The starting design is an antibody Fv modelled against an anti-sigma factor antagonist from Leptospira.

Target: MIENWDDYTVESGDFKMEVLQQRFVPLPESAVYFELSGEINLYNSQVMKENLEILISKGIHHLFLNFEQVSYIDSSGLGVCLGIHSRLVKQQGYIRIVSPSEKVRYVLELTKLKSLLQIFPTLEQAIAHT

Starting design: VH: QVQLQQSGPRLVRPSQTLSLTCAISGDSVSTINYAWSWIRQSPSRGLEWLGRTYYSFKWDNDYAVSVKSRITVNPDTSRNQFTLQLNSVTPEDTALYYCARDLDPALGLALGYWGQGTLVTVSS VL: QSALTQPASVSGSPGQSITISCTGTSSDIGGGDFVTWYQQHPDKAPKVLLYYDDVRPSGVSSRFSGSKSGNTASLTISGLQAEDQADYHCSSVANFTTVVFGGGTKLTVL

In silico complex, binder last:
């Protein structure tokens, strides 16, 4: 049970995911905005997946993941994002990746995942998207 | 409501460049993560996606392998349109040409808005 | 030759259910890419019927449904009606970068 969103944190080694407070850009209903930091790799991607799936089962349909502090992502991390996206889209929800670094953007370009993942420079653009 | 209006010549001679324009209303060609595509349709090949242009962190393009050496798709932000240029055409490029925009921001997943089509004949 | 394989034609009588198949490879449908289905009436541009394999956009009848297993996606039309007579196209994304279409299926309503 999540007792307080302000204290919601998932950690695994160098990886951290925590709720990112927003005061000026209202989120859609059933949405959460997370800041992710560190590396997303084979060793921690399962922890990320399991926690996100619990939130989806509790009614979260719109996930905004801020990648600004993500230093590295591999195929395991990308696979989790794709799997979560696939689950959410069938419920008319989505996962949106926000503010990836130039290094992570380059990985997303090389893997050509732009046709499967929704990637935005800012939260404002991710929310305002028509 | 998003609307796409096509223009351009309907007859092109072999070896010349086919040039088409797609004017956009109800949206901006620079809207983040919506791709603007060209597709053609002929009895022998059915629907064939040719390529796209889109703005995400920069302007970028993807082209079908079959035409990659001959195709250019360019945005024109000042006129809110995008163009197709297909070089060195042959009669096999005769087709009904469409422009289209993505339905949602998953690039190329579903082409939701289509122009009315332009039948282009390549003949001497 | 199309990247995705569809039957050239199918037919059915009003009230029946029919299914149109769309078969690809591990580089597109079999690789987990989503399938989109289009309906195209004569002299009209294609219209999206289903995307994300089985999701109907607003305004599309619940008589249209989709499924996917392995390398094959299927469009099912239940309660066939005369206005369903059209061409049907499937599409997917090959190698995550290239939109590919099936060869199209002409549906005749008898």
């Amino acid at each position: 049970m999540i007792e307080n969103w302000d204290d919601y944190t998932v950690e695994s080694g160098d990886f951290k995911m925590e709720v990112l407070q927003q005061r000026f850009v209202p989120l859609p209903e059933s949405a959460v905005y997370f800041e992710l930091s560190g590396e997303i790799n084979l060793y921690n991607s399962q922890v990320m997946k399991e926690n996100l799936e619990i939130l989806i089962s509790k009614g979260i349909h719109h996930l905004f993941l801020n990648f600004e502090q993500v230093s590295y992502i591999d195929s395991s991390g990308l696979g989790v994002c794709l799997g979560i996206h696939s689950r959410l889209v069938k419920q008319q929800g989505y996962i949106r990746i926000v503010s990836p670094s130039e290094k992570v953007r380059y990985v997303l370009e090389l893997t050509k995942l732009k046709s499967l993942l929704q990637i935005f420079p800012t939260l404002e653009q991710a929310i305002a998207h028509t | 409501q998003v609307q796409l209006q096509q223009s351009g010549p309907r007859l092109v001679r072999p070896s010349q460049t086919l040039s088409l324009t797609c004017a956009i209303s109800g949206d901006s060609v620079s809207t983040i993560n919506y791709a603007w595509s060209w597709i053609r349709q002929s009895p022998s090949r059915g629907l064939e996606w040719l390529g796209r242009t889109y703005y995400s962190f920069k302007w970028d393009n993807d082209y079908a392998v079959s035409v990659k050496s001959r195709i250019t798709v360019n945005p024109d932000t000042s006129r809110n349109q995008f163009t197709l240029q297909l070089n060195s055409v042959t009669p096999e490029d005769t087709a009904l040409y469409y422009c289209a925009r993505d339905l949602d921001p998953a690039l190329g997943l579903a082409l939701g808005y289509w122009g009315q089509g332009t039948l282009v004949t390549v003949s001497s | 030759q199309s990247a995705l394989t569809q039957p050239a034609s199918v037919s059915g009588s009003p009230g029946q259910s029919i299914t149109i198949s769309c078969t690809g490879t591990s580089s597109d449908i079999g690789g987990g890419d989503f399938v989109t289905w289009y309906q195209q009436h004569p002299d009209k541009a294609p219209k999206v019927l289903l995307y994300y394999d089985d999701v109907r956009p607003s305004g599309v009848s619940s008589r249209f449904s989709g499924s996917k297993s392995g390398n094959t996606a299927s469009l099912t039309i239940s309660g066939l009606q005369a206005e369903d007579q059209a061409d049907y196209h499937c599409s997917s994304v090959a190698n995550f970068t290239t939109v590919v279409f099936g060869g199209g299926t002409k549906l005749t309503v008898l």

Binder residues carry HC or LC for the heavy or light chain, and all other residues belong to the target. Numbering runs sequentially along each chain and follows no antibody scheme. Every structure and outcome here reflects how a prediction model sees the interface, and none was measured in a lab.

The heavy chain sits over a strand of the target, Q118 to F120, and the residues around it. HC N33 hydrogen-bonds to the backbone of I119, HC F57 lies against P100, R105, I119, F120 and P121, and HC T31, HC Y34 and HC P105 gather around H129. The light chain meets the helix bearing S86, V89 and K90, while LC F96 reaches the loop from K112 to L116.

## Candidate 1: LC Y52H

With LC Y52H, computed binding goes down sharply from the starting design. This CDR-L2 tyrosine rests on V89 in the target helix, and with histidine the Fv cannot be placed reliably. A smaller, more polar ring may cover valine less well in this design, but there are no dependable new contacts to confirm that.

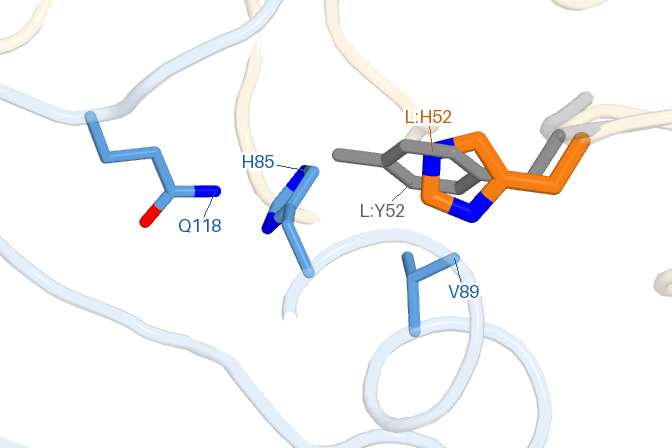
LC Y52H is laid onto the earlier design's pose near H85, V89 and Q118, with the old side chain gray, the new one orange and target residues blue. Dashes in these pictures mark polar contacts in a single prediction; a bond that most other predictions lack is treated as absent in the text.

## Candidate 2: HC Y54E

HC Y54E is predicted to weaken binding. The tyrosine, in CDR-H2, only grazes target K114, and the glutamate variant has no trustworthy pose. An acid could in principle pair with that lysine, but a nearby opposite charge does not guarantee a salt bridge.

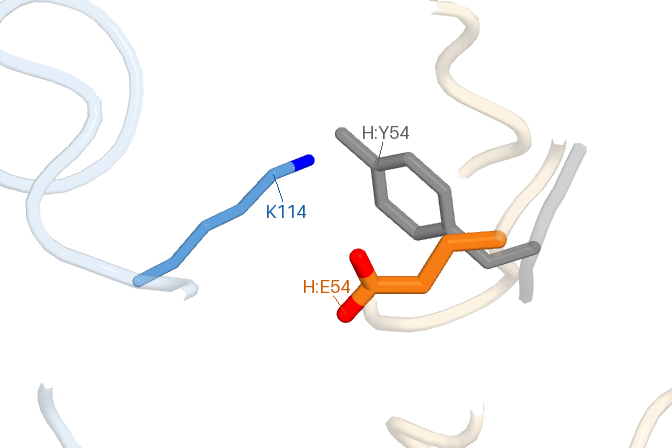
HC Y54E is shown beside target K114.

## Candidate 3: LC Y52L

The LC Y52L candidate scores far below the running best, which is still the starting design. Tyrosine's contact with target V89 gives way to an uncertain docking. Leucine is ordinarily a good partner for valine, so hydrophobicity alone seems insufficient here.

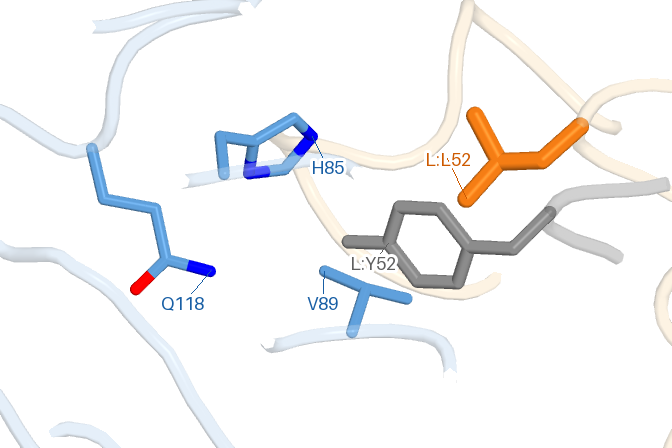
LC Y52L is shown with target H85, V89 and Q118.

## Candidate 4: LC D53V

LC D53V is predicted to strengthen binding, and this candidate becomes the running best. Neither aspartate nor valine keeps a steady hold on the target from this CDR-L2 position.

The differences appear in the other chain. HC I32 gains packing against F120 as HC P105 loses it, HC Y54 settles against K114, and HC K58 comes near the like charge of K114. Removing a charge may alter how the loop sits and thereby shift the whole Fv, but these mixed changes do not clearly explain the gain.

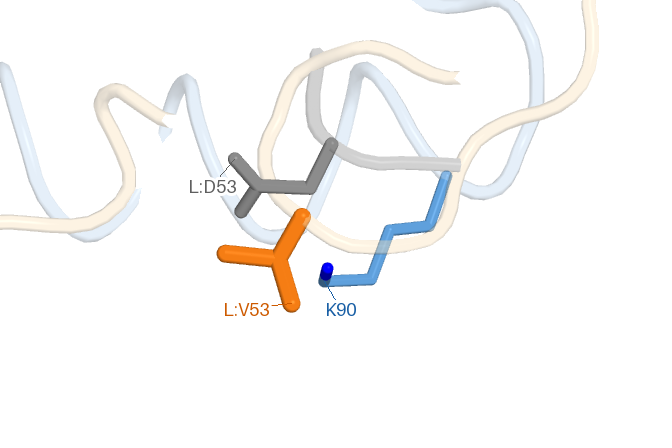
LC D53V is shown with target K90.

## Candidate 5: HC N33F

Added to the design carrying LC D53V, HC N33F is predicted to be strongly deleterious. The CDR-H1 asparagine hydrogen-bonds to the backbone of target I119, whereas phenylalanine leaves the complex without a reliable arrangement. An exposed strand backbone suits a small polar partner. The ring cannot supply that bond and probably crowds the site too.

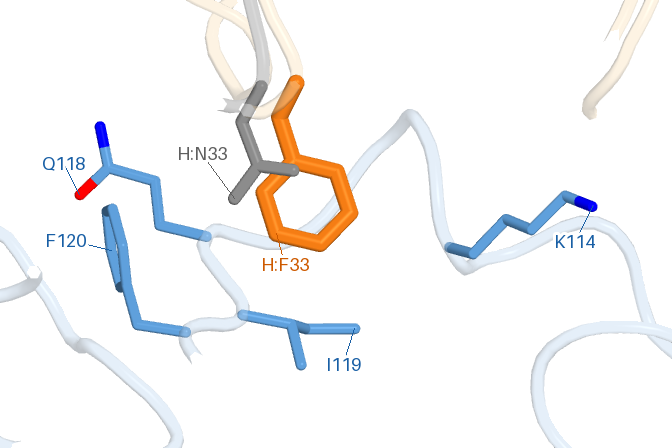
HC N33F is shown with target K114, Q118, I119 and F120.

## Candidate 6: HC Y34T

HC Y34T leaves computed binding about level and is not carried forward. In CDR-H1, tyrosine's packing against target H129 is replaced by a hydrogen bond from threonine, while HC I32 loses contact with P121. Histidine accommodates both aromatic and polar partners, so the exchange may roughly balance.

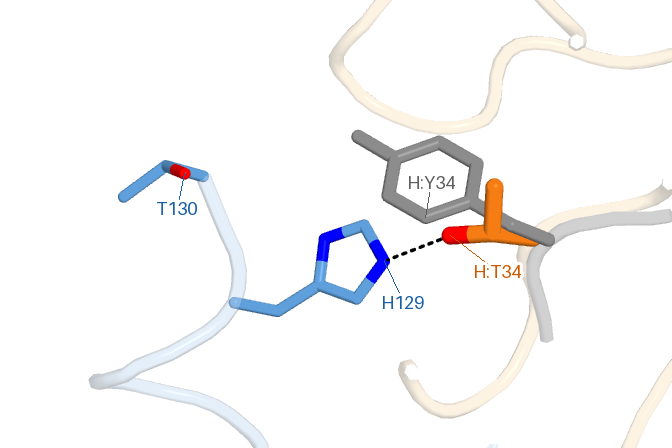
HC Y34T is shown beside target H129 and T130.

## Candidate 7: HC F57S

Computed binding drops steeply with HC F57S. In the running best, this CDR-H2 phenylalanine spans target P100, R105, I119 and P121, but serine merely brushes E109. Two prolines, an isoleucine and the aliphatic stem of an arginine offer a broad nonpolar surface, which serine is probably too small and polar to cover.

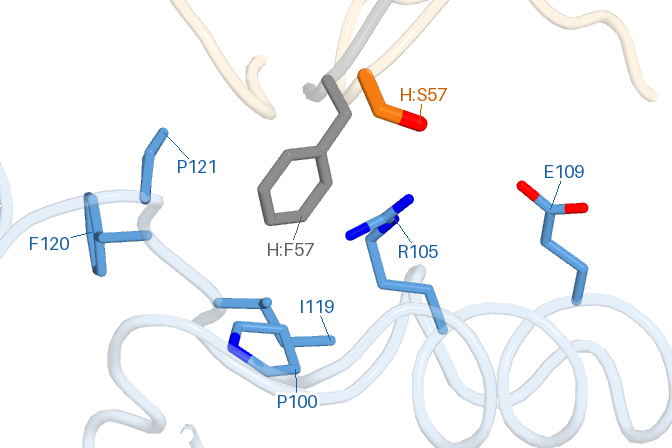
HC F57S is shown with target P100, R105, E109, I119, F120 and P121.

## Candidate 8: LC Y52H with LC D53V

LC Y52H, now made in the presence of LC D53V, is predicted to be neutral and is not kept. Here the tyrosine lies against target H85, S86 and V89 and hydrogen-bonds to H85. Histidine loses H85 but retains S86, V89 and a backbone hydrogen bond to K90. Elsewhere, HC I32 parts from F120 and HC L107 from S115.

The same mutation carried a large predicted penalty in candidate 1. Since the two backgrounds differ only by LC D53V, that mutation appears to make the interface more tolerant of histidine.

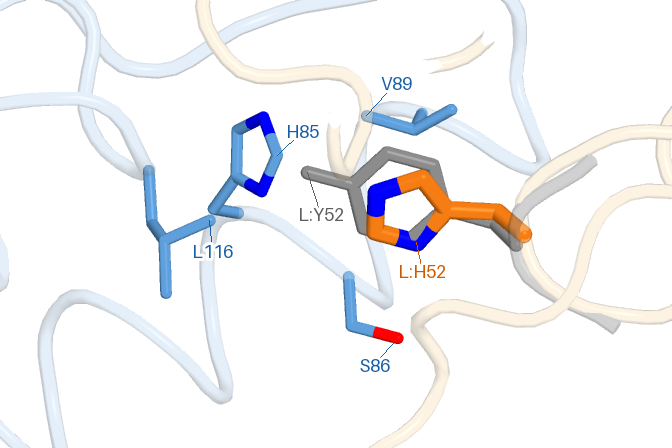
LC Y52H is shown with target H85, S86, V89 and L116.

## Candidate 9: HC F57E

HC F57E scores far below the running best. The ring's contacts with target P100, R105, I119 and P121 are replaced by no dependable pose. Although glutamate might pair with R105, putting a charge on this largely nonpolar patch probably costs more than it returns.

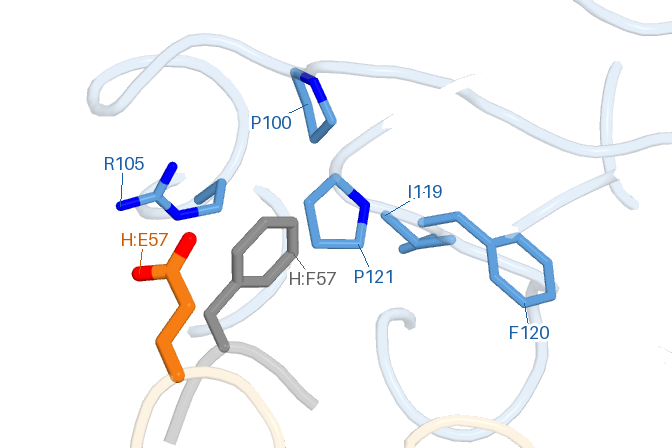
HC F57E is laid onto the earlier design's pose near target P100, R105, I119, F120 and P121.

## Candidate 10: LC D33T

LC D33T is predicted to weaken binding greatly. The CDR-L1 aspartate hydrogen-bonds to target S86, which threonine hardly reaches. CDR-H3 also loses the backbone bond between HC L107 and S115 and the packing of HC L109 against L116. Threonine can form hydrogen bonds, but its short, branched side chain seems unable to stand in for the carboxylate.

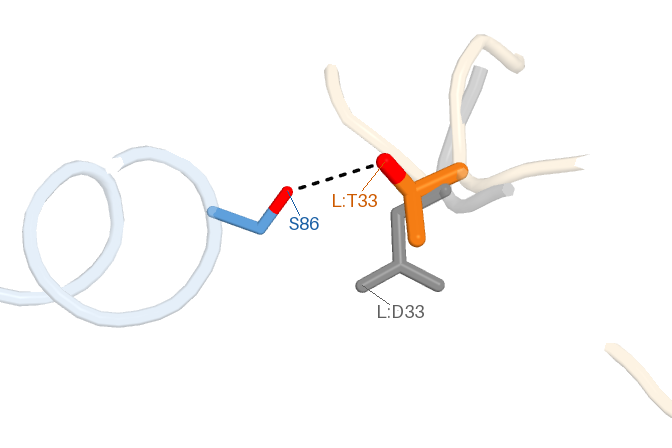
LC D33T is shown beside target S86.

## Candidate 11: LC I29V

The LC I29V candidate scores about the same as the running best, which stays in place. Neither residue makes a lasting target contact from this CDR-L1 position, so trimming one carbon plausibly matters little. HC L109 again loses L116, suggesting that this loss alone does not explain candidate 10.

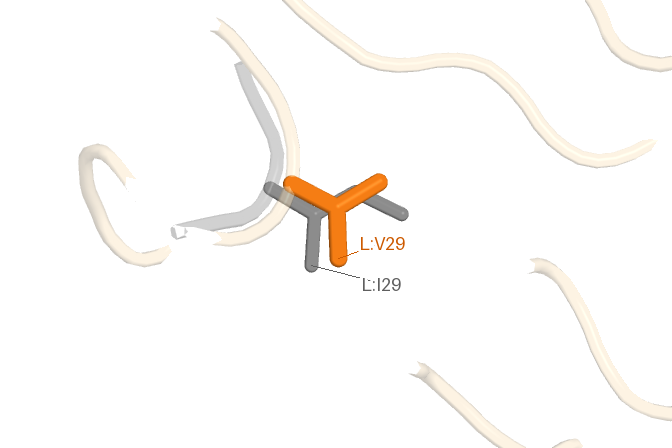
LC I29V is shown with no target residue close enough to draw.

## Candidate 12: HC L107I

HC L107I makes little difference to computed binding and is left behind. At this CDR-H3 position, both isomers lie against target S115 and form a backbone-to-backbone hydrogen bond with it. That bond needs no particular side chain, and the packing apparently tolerates either branching pattern.

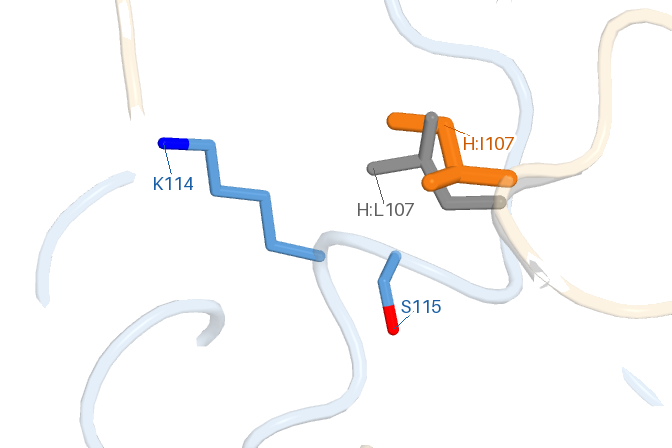
HC L107I is shown with target K114 and S115.

## Candidate 13: HC F57R

With HC F57R, computed binding goes far down. Phenylalanine's fit against target P100, R105, I119 and P121 is lost, and no convincing pose emerges. Arginine is large, but it is also flexible and may be repelled by R105. Together with serine and glutamate, it points to a need for nonpolar bulk here.

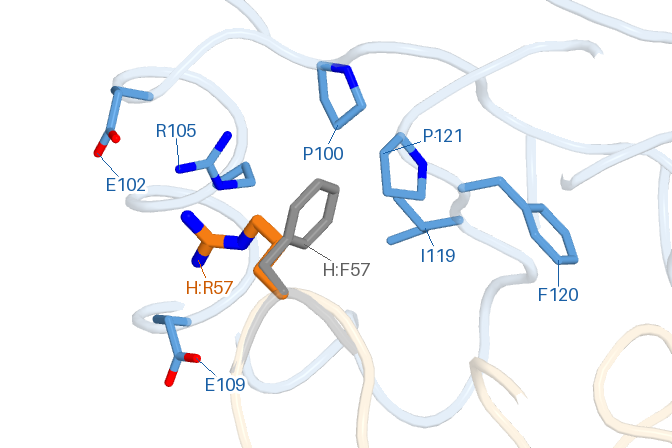
HC F57R is laid onto the earlier design's pose among target residues including P100, R105, I119 and P121.

## Candidate 14: LC F96L

LC F96L is predicted to be strongly beneficial and joins LC D53V in the running best. The CDR-L3 phenylalanine touches target K112, L113 and L116 and makes a backbone hydrogen bond to S115. Leucine keeps only K112 and L116.

Meanwhile, CDR-H3 gains hydrogen bonds: HC D104 to H129, and backbone bonds between HC P105 and Q118 and between HC A106 and H85. Lost are the backbone bonds linking HC I32 to H129 and HC L107 to S115, along with the packing of HC P105 against Q118. The smaller side chain may let the neighbouring heavy-chain loop seat more favorably, a benefit that the mutated residue's own contacts would not reveal.

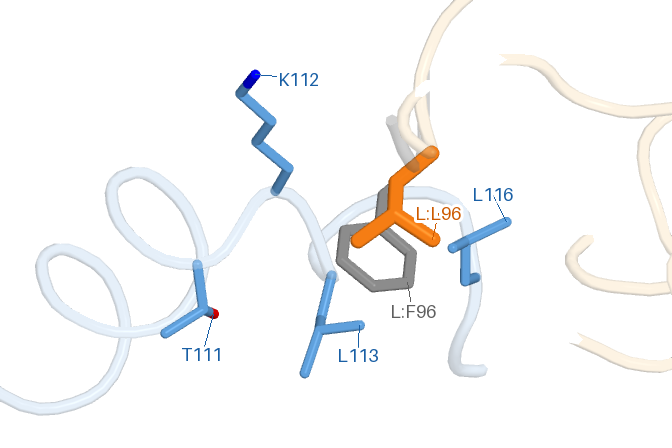
LC F96L is shown with target T111, K112, L113 and L116.

## Candidate 15: LC V55L

LC V55L scores below the new running best. The CDR-L2 valine touches both V89 and K90 on the target helix, while leucine holds only V89, and LC L96 also loses K112. The compact valine seems to fit this surface better than a longer side chain.

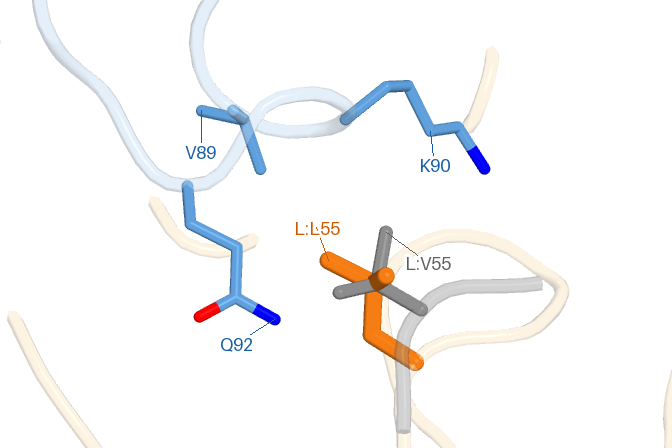
LC V55L is shown with target V89, K90 and Q92.

## Candidate 16: LC Y52W

A large fall in computed binding follows LC Y52W. In the running best, tyrosine lies along target H85, S86 and V89, hydrogen-bonds to S86 and makes a backbone bond to K90. With tryptophan, the placement of the Fv becomes uncertain. Its double ring may be too bulky for a site that accepts tyrosine and, in one background, histidine.

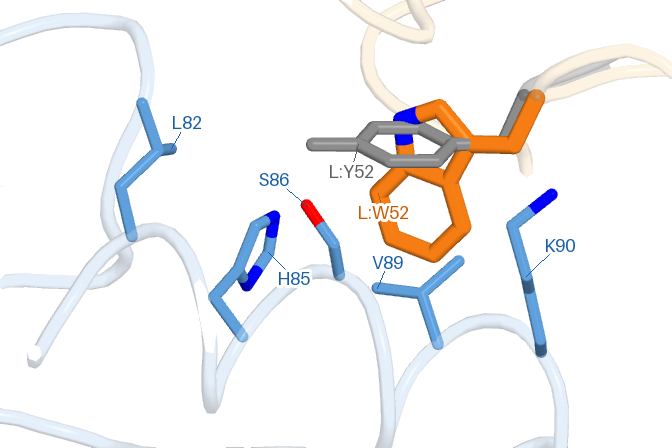
LC Y52W is laid onto the earlier design's pose near target L82, H85, S86, V89 and K90.

## The best design and what the target favors

The best design overall is candidate 14, which carries LC D53V and LC F96L. Its computed binding is far above that of the start, and its interface is predicted with confidence.

Final design: VH: QVQLQQSGPRLVRPSQTLSLTCAISGDSVSTINYAWSWIRQSPSRGLEWLGRTYYSFKWDNDYAVSVKSRITVNPDTSRNQFTLQLNSVTPEDTALYYCARDLDPALGLALGYWGQGTLVTVSS VL: QSALTQPASVSGSPGQSITISCTGTSSDIGGGDFVTWYQQHPDKAPKVLLYYVDVRPSGVSSRFSGSKSGNTASLTISGLQAEDQADYHCSSVANLTTVVFGGGTKLTVL

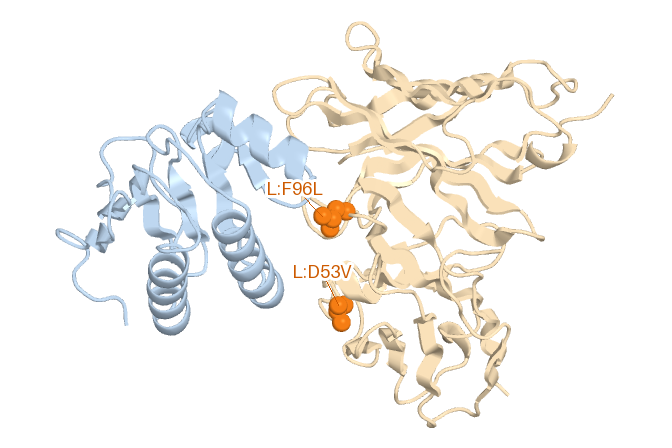
The whole final complex is shown with the target pale blue, the binder pale orange and the side chains changed by LC D53V and LC F96L as orange spheres.

On the heavy chain, the predictions favor a large nonpolar side chain, HC F57, over the target patch of P100, R105, I119 and P121. They also favor a small hydrogen-bonding one, HC N33, against the backbone of I119, and HC Y54 over glutamate beside K114.

Along the target helix, they favor the single ring of LC Y52 and the compact LC V55. Aspartate is preferred to threonine at LC 33, where it bonds to S86 in an earlier design and pairs with K90 in the final one. Leucine is preferred to phenylalanine at LC 96, beside K112 and L116, and valine to aspartate at LC 53, despite the lack of a steady contact there. HC 34, HC 107 and LC 29 each tolerate the one alternative tried.

The predictions argue against small polar or charged residues at HC 57, a bulky ring at HC 33, and leucine or tryptophan at LC 52. Histidine at LC 52 is tolerated only in the design that carries LC D53V, so a mutation is best judged in the background where it will be used.